The target is a PIN domain-containing protein.

Target sequence: MEDQDIDYFFDTYAVIEIIAGNSAYHNFTSKPPTITIFNLSEIYFIALKKLGEVKANEIYNEYFQCVVEISEEVLKGAMKFKLENNKKRLSYADCIGYIYSIRNKMKFLTGDKEFRGLKNVEFVK

Starting minibinder sequence: QISVWKWKAELAIRARKLVNASDGSPKALKKVGRKVFNKHVKEGKKLGITDEQVARRVDLVVRKIAFQ

The two are predicted to dock like this:
């Protein structure tokens, strides 16, 4: 039974774990994931490294359709958030995805311990 | 009828379980791939996914799991 029709922004590793069949993510797979171009770049890089260009291009084309635009407000807010948490060494992609999720009434789906306990986070490992 | 995204996830979950239950040998992984293909090809067809596309997806997923 799905949780309250909540939409999720997916961090890069959540997408990778879903591709690799991690059943912990089963409840989050009914809809297309929401990501940004920064997540797509990381997904493509990991796919290139692990699977080669042909399969990486298949993954790219699949997830490109899931990319949402990053508004100026999201971008600037994400960089302020990153600076406020600078010692945690959070990636640009994660900070942008997290702030996008807050501003768009979504939850941030992540396995990164640095986000555990923050508001608006669904932690899955 | 499930979405394409759910179909992909269920295929991958099954593939991971079968890879993990195998000895990881090339022969065992080939058997896993055939089994996953057979389990998912019919529903894939209903979603407009060709047999060739299912086979490529199975190979992609099994490789991702096996090679981390």
């Amino acid at each position: 039974m799905e949780d309250q029709d909540i939409d999720y922004f997916f961090d890069t590793y959540a997408v990778i774990e879903i591709i690799a069949g991690n059943s912990a993510y089963h409840n989050f797979t009914s809809k297309p994931p929401t990501i940004t171009i920064f997540n797509l770049s990381e997904i493509y890089f990991i796919a290139l490294k692990k699977l080669g260009e042909v399969k990486a291009n298949e993954i790219y084309n699949e997830y490109f359709q899931c990319v949402v635009e990053i508004s100026e407000e999201v971008l600037k807010g994400a960089m302020k958030f990153k600076l406020e948490n600078n010692k945690k060494r959070l990636s640009y992609a994660d900070c942008i995805g997290y702030i996008y999720s807050i501003r768009n009434k979504m939850k941030f789906l992540t396995g990164d311990k640095e986000f555990r306990g923050l508001k608006n986070v669904e932690f899955v490992k | 009828q499930i979405s394409v995204w759910k179909w992909k996830a269920e295929l991958a979950i099954r593939a991971r379980k079968l890879v993990n239950a195998s000895d990881g040998s090339p022969k065992a992984l080939k058997k896993v791939g055939r089994k996953v293909f057979n389990k998912h090809v019919k529903e894939g067809k209903k979603l407009g996914i060709t047999d060739e596309q299912v086979a490529r997806r199975v190979d992609l997923v099994v490789r991702k799991i096996a090679f981390q």

Every structure and every effect on binding described here is a computed prediction, not a measurement.

Round 1 makes R57K in helix 3 of the binder, and predicted binding is essentially unchanged. Arg57 forms a salt bridge with the target's Glu62, and lysine forms it too, so either positive side chain seems to serve. The starting design remains the current lead.

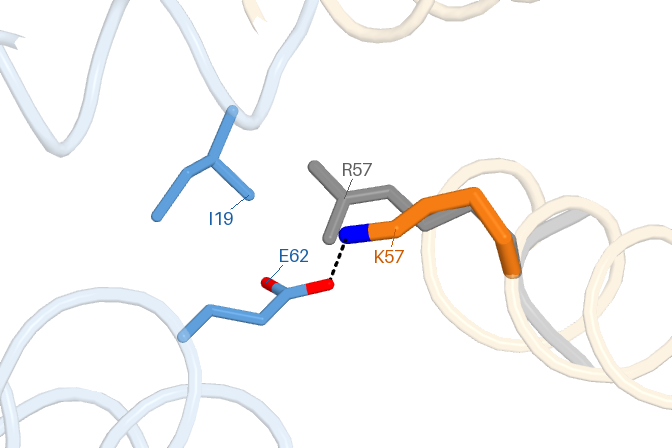
R57K beside target Ile19 and Glu62, with the old side chain in gray, the new one in orange and target residues in blue. In every panel, a dashed line is a polar contact in that particular model; the discussion ignores those that don't recur across predictions.

Round 2 tries W5Y in helix 1, a large predicted loss. Trp5 lies against the target's Lys31, Pro32 and Pro33 in a loop and its Glu62, Tyr63 and Cys66 in a helix. Tyrosine keeps only the loop contacts. Its smaller ring apparently cannot span both surfaces as the indole does, and Trp5 stays.

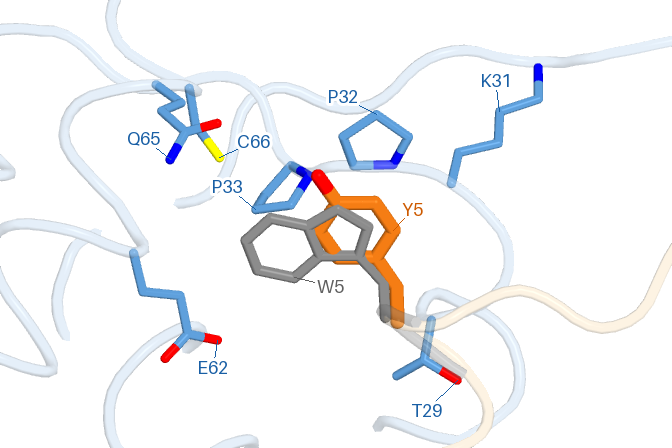
W5Y among target residues including Lys31, Pro32, Pro33, Glu62 and Cys66.

Round 3 pairs K6Q with K8Y in helix 1, and the variant is far inferior by the score. Gln6 preserves the backbone hydrogen bond to target Thr29. Tyr8 still rests against target Glu62 but, being neutral, gives up the salt bridge that Lys8 makes. That lost charge pair is a plausible cause, although the mutations are not tested separately. Neither is kept.

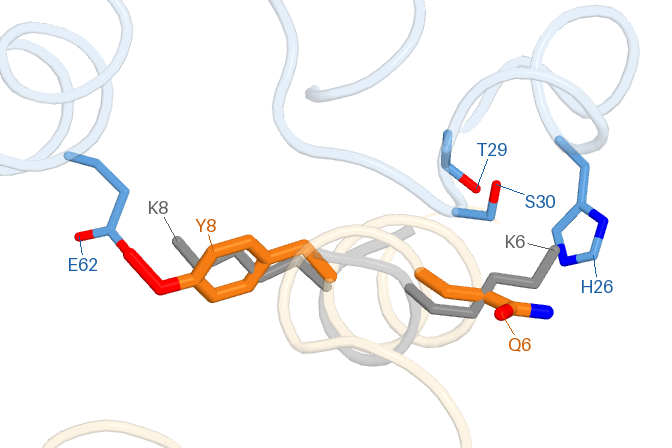
K6Q and K8Y with target His26, Thr29, Ser30 and Glu62.

In round 4, R63E in helix 3 is predicted to strengthen binding. Arg63 holds its positive charge close to the target's Lys55, which is also positive. Glutamate forms a salt bridge with that lysine and also touches target Leu51. Turning a repulsion into an attraction probably explains the gain, and this variant becomes the current lead.

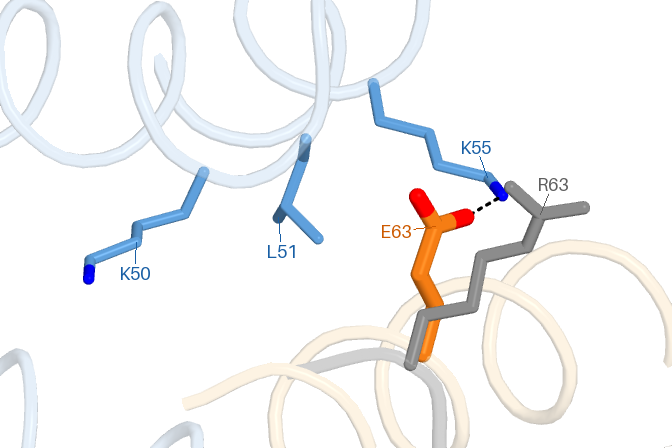
R63E next to target Lys50, Leu51 and Lys55.

Round 5 brings I13L to helix 1 and gives a predicted loss. Ile13 fits against target Gly21, Ser23 and His26, whereas leucine reaches only Ser23. A hydrogen bond from the binder's Glu10 to target His26 also disappears. Since leucine and isoleucine are isomers, the position of the branch seems to matter on this surface. Ile13 is retained.

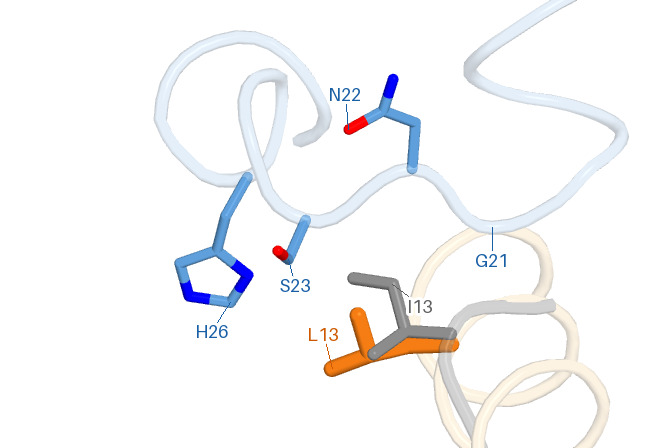
I13L facing target Gly21, Asn22, Ser23 and His26.

Round 6 tests R16N, further along helix 1, which is inferior to the current lead by the score. Arg16 pairs its charge with target Glu17, hydrogen bonds to the backbone of Ala20 and lies along Gly21 and Asn22. Asparagine keeps the Ala20 bond and the Gly21 contact, but seems to lack the reach and charge for the rest. The binder's Glu10 again loses its bond to target His26, and the mutation is dropped.

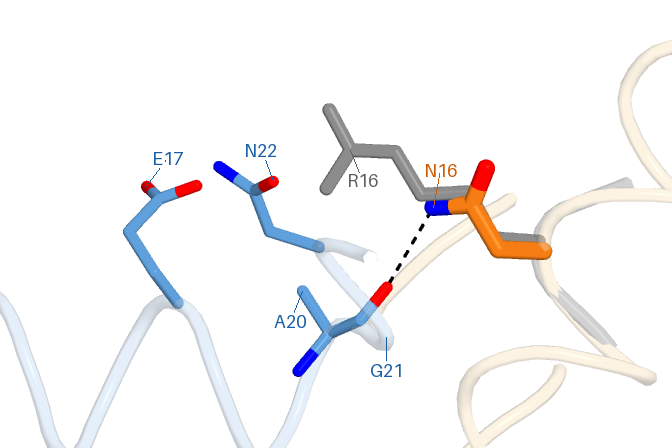
R16N with target Glu17, Ala20, Gly21 and Asn22.

Round 7 combines S3N in the N-terminal loop with E63M in helix 3, and together they are predicted to weaken binding. Asn3 maintains the hydrogen bond to the backbone of target Ser30. Met63 still touches target Leu51 and Lys55 but cannot form the salt bridge. This suggests that charge matters at position 63, though S3N may share in the loss. The current lead stands.

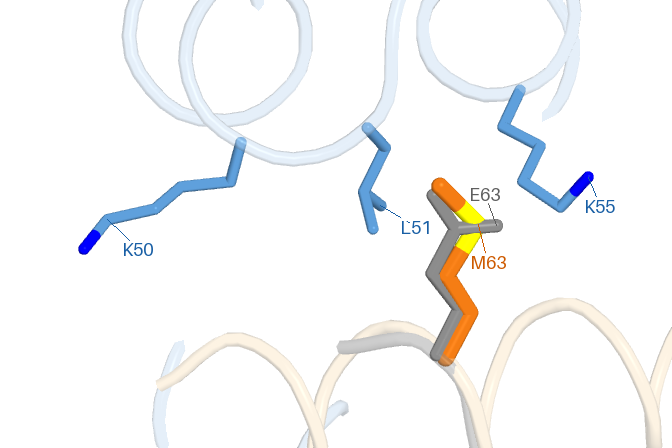
E63M alongside target Lys50, Leu51 and Lys55.

Round 8 returns to helix 1 with I13T, and the predicted loss is large. Threonine gains a hydrogen bond to the backbone of target Gly21 but gives up isoleucine's packing against Gly21, Ser23 and His26. The bond from binder Glu10 to His26 goes too. Read with I13L, this suggests that the site needs both isoleucine's shape and its nonpolar bulk, so Ile13 stays.

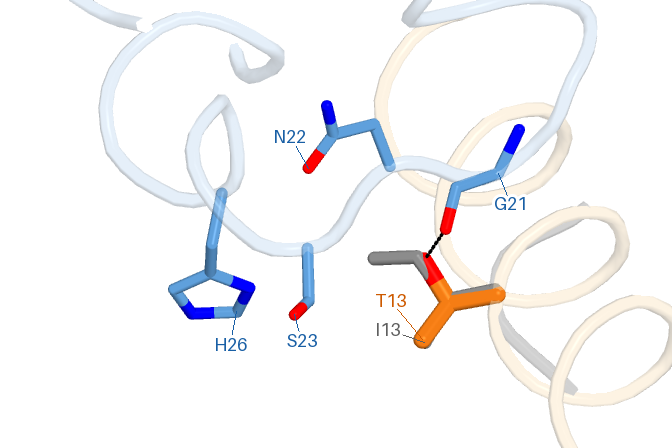
I13T near target Gly21, Asn22, Ser23 and His26.

Round 9 introduces A12L in helix 1 and R56N in helix 3, a pair that is far inferior by the score. In the current lead, Ala12 only grazes the target stretch from Ile18 to Gly21. Arg56 has little contact with target Glu58, its salt bridge partner in the starting design. The variant cannot be placed reliably on the target, so no new contacts explain the result. Leucine may crowd a space suited to alanine, but that is conjecture. Both mutations are discarded.

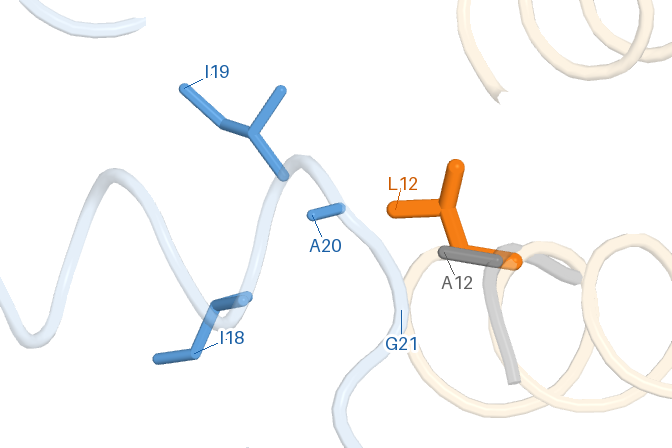
A12L opposite target Ile18, Ile19, Ala20 and Gly21.

In round 10, A9Q in helix 1 is predicted to weaken binding. Glutamine touches target Thr29 just as alanine does, but its neighbours change: binder Lys6 gains a hydrogen bond to the backbone of target His26, while binder Glu10 loses its bond to that residue. The longer side chain may disturb the local fit, and Ala9 remains.

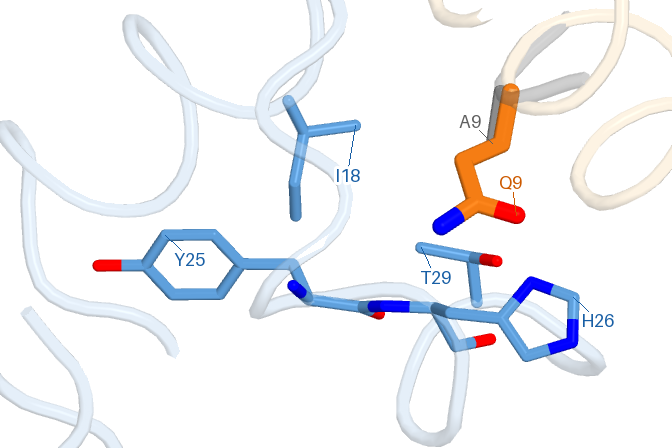
A9Q with target Ile18, Tyr25, His26 and Thr29.

Round 11 makes K6Q and E10L in helix 1, and the result is about level with the current lead by the score. Gln6 keeps the backbone bond to target Thr29 and adds contact with Ser30. Leu10 lies against target His26 in place of a hydrogen bond, perhaps an even trade. The tolerance of K6Q here points toward K8Y as the trouble in round 3, unless E10L masks a cost. Neither mutation is carried forward.

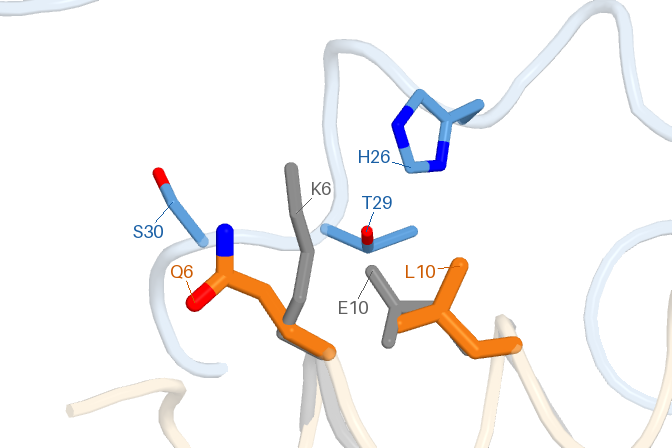
K6Q and E10L beside target His26, Thr29 and Ser30.

Round 12 repeats R57K, now with Glu63 present in the binder, and again there is no clear predicted gain or loss. Lysine takes over the salt bridge to target Glu62, which supports the idea that the two positive residues are interchangeable here. The current lead keeps Arg57.

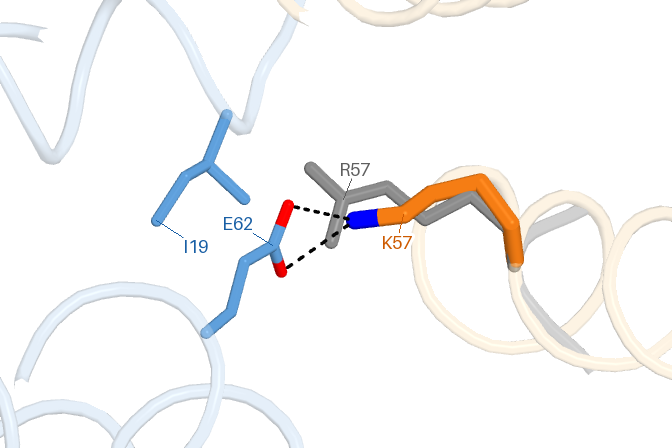
R57K with target Ile19 and Glu62.

Round 13 changes helix 3 with D59E and I65Y, for a predicted loss. Glu59 has the same charge as aspartate, yet the salt bridge to target Lys55 fades to a marginal contact. Tyr65 finds no stable partner, whereas Ile65 rests on target Ala20. The binder's Glu63 also slips away from target Leu51. Either larger side chain could be spoiling the fit, and neither is adopted.

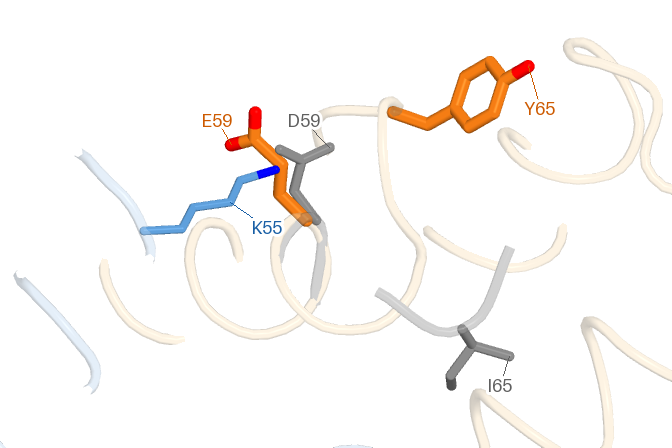
I65Y and D59E with target Lys55, the old binder superimposed on the new pose.

Round 14 places S3Q in the N-terminal loop, and the variant is inferior by the score. Ser3 hydrogen bonds to the backbone of target Ser30, while glutamine makes no lasting contact. The bonds from binder Lys6 to target Thr29 and from binder Glu10 to target His26 vanish as well. Asparagine holds the Ser30 bond in round 7, so a short polar residue may help seat this end of the binder. Ser3 stays.

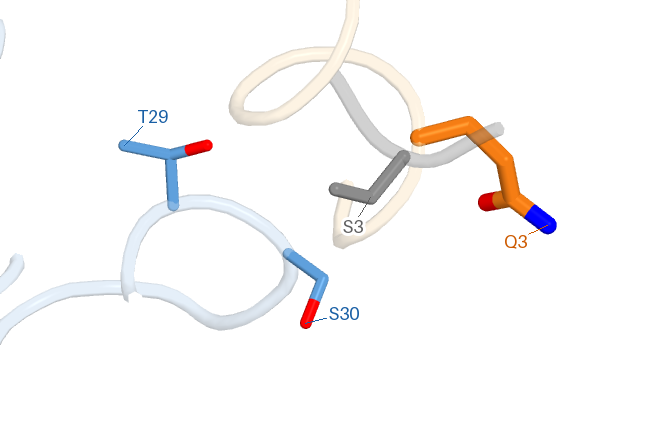
S3Q near target Thr29 and Ser30.

Round 15 joins K6R in helix 1 with F67N in helix 3 and yields a predicted gain. Arg6 keeps the backbone bond to target Thr29, adds further hydrogen bonding to it, and lies across His26, Thr29 and Ser30. Where Phe67 hardly reaches target Lys50, Asn67 forms hydrogen bonds with it that involve the backbone of each residue. Both sites gain polar contacts, so the credit cannot be given to either alone. The pair joins R63E in the current lead.

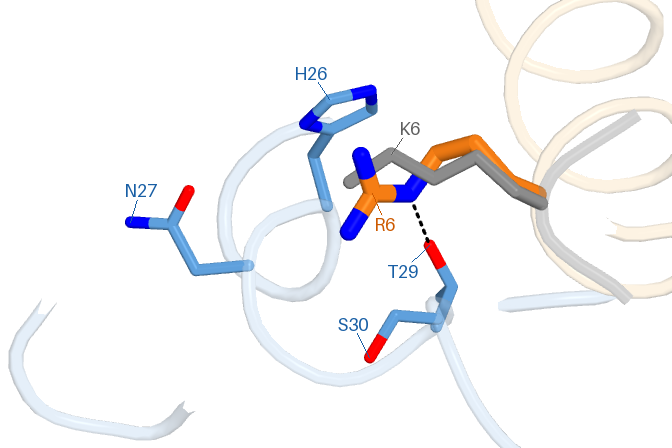
K6R with target His26, Asn27, Thr29 and Ser30.

In round 16, K8Q and I13H in helix 1 are predicted to weaken binding greatly. No dependable bound arrangement emerges, so only the old contacts can be read. Gln8 lacks the charge that Lys8 offers target Glu62, and His13 puts a polar ring where isoleucine fits against target Gly21, Ser23 and His26. Earlier rounds make both changes suspect, and neither is kept.

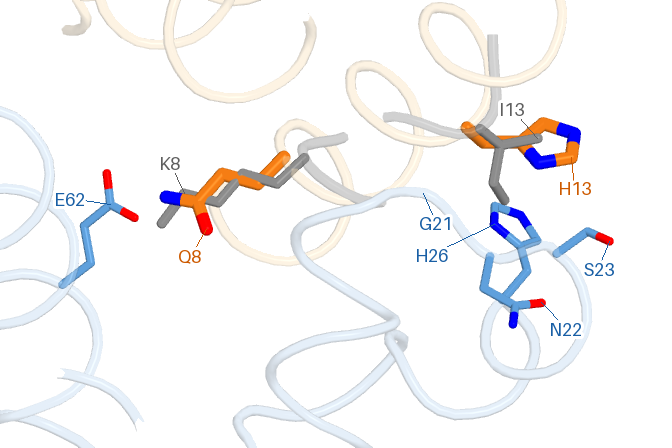
I13H and K8Q with target Gly21, Asn22, Ser23, His26 and Glu62.

Round 17 tries K64F in helix 3, which is superior to the current lead by the score. Lys64 by this point rests only on target Leu51. Phenylalanine keeps that contact and also reaches Ile16, Ile19, Ala20, Lys50 and Ile59, a largely nonpolar patch formed by the target's helices. An aromatic ring probably covers this patch better than a flexible, charged chain, and the mutation is kept.

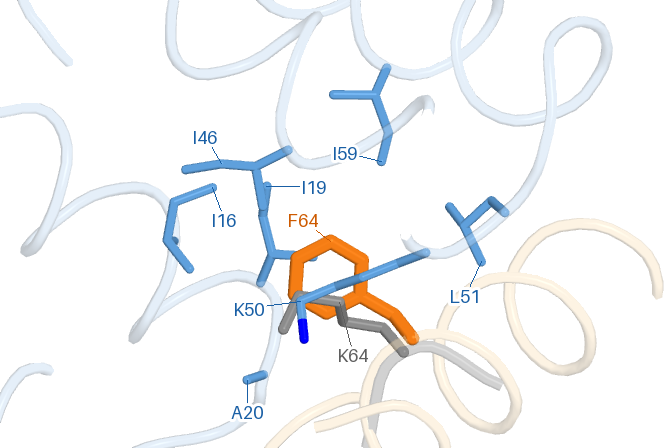
K64F among target Ile16, Ile19, Ala20, Ile46, Lys50, Leu51 and Ile59.

The best design in the series is the round 17 variant, which carries K6R, R63E, K64F and F67N. It is far superior to the starting design by the score, and its interface is predicted with confidence.

Final sequence: QISVWRWKAELAIRARKLVNASDGSPKALKKVGRKVFNKHVKEGKKLGITDEQVARRVDLVVEFIANQ

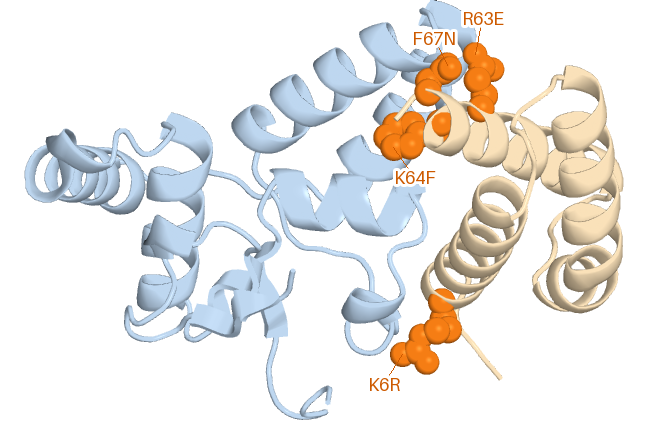
The whole final complex, with the target in pale blue, the binder in pale orange and side chains that differ from the start as orange spheres.

The predictions favor a binder that meets this target with helices 1 and 3. On helix 1, they favor tryptophan at position 5 to span the target's Lys31 to Pro33 loop and the adjacent helix, and isoleucine at 13 against target Gly21, Ser23 and His26. Long positive side chains suit positions 8 and 16, opposite target Glu62 and Glu17. Small residues are preferred at 3 and 9, serine and alanine respectively, and perhaps at 12. Arginine at 6 fits the target loop around Thr29, while position 10 appears to accept either a hydrogen bond or nonpolar contact with target His26, though both readings rest on paired mutations.

On helix 3, the predictions favor phenylalanine at 64 for the target's nonpolar patch, with the binder's Leu60 and Ile65 packing nearby. Aspartate at 59 and glutamate at 63 complement target Lys55, and either arginine or lysine at 57 pairs with target Glu62. Asparagine at 67, tested only together with K6R, supplies hydrogen bonds to target Lys50.

The changes to avoid, by these predictions, are a positive charge beside target Lys55, neutral replacements that break the salt bridges at binder positions 8, 16 and 63, a smaller ring at 5, and longer side chains at 3 and 9. Even a conservative swap needs care where shape seems to set the fit, as at Ile13.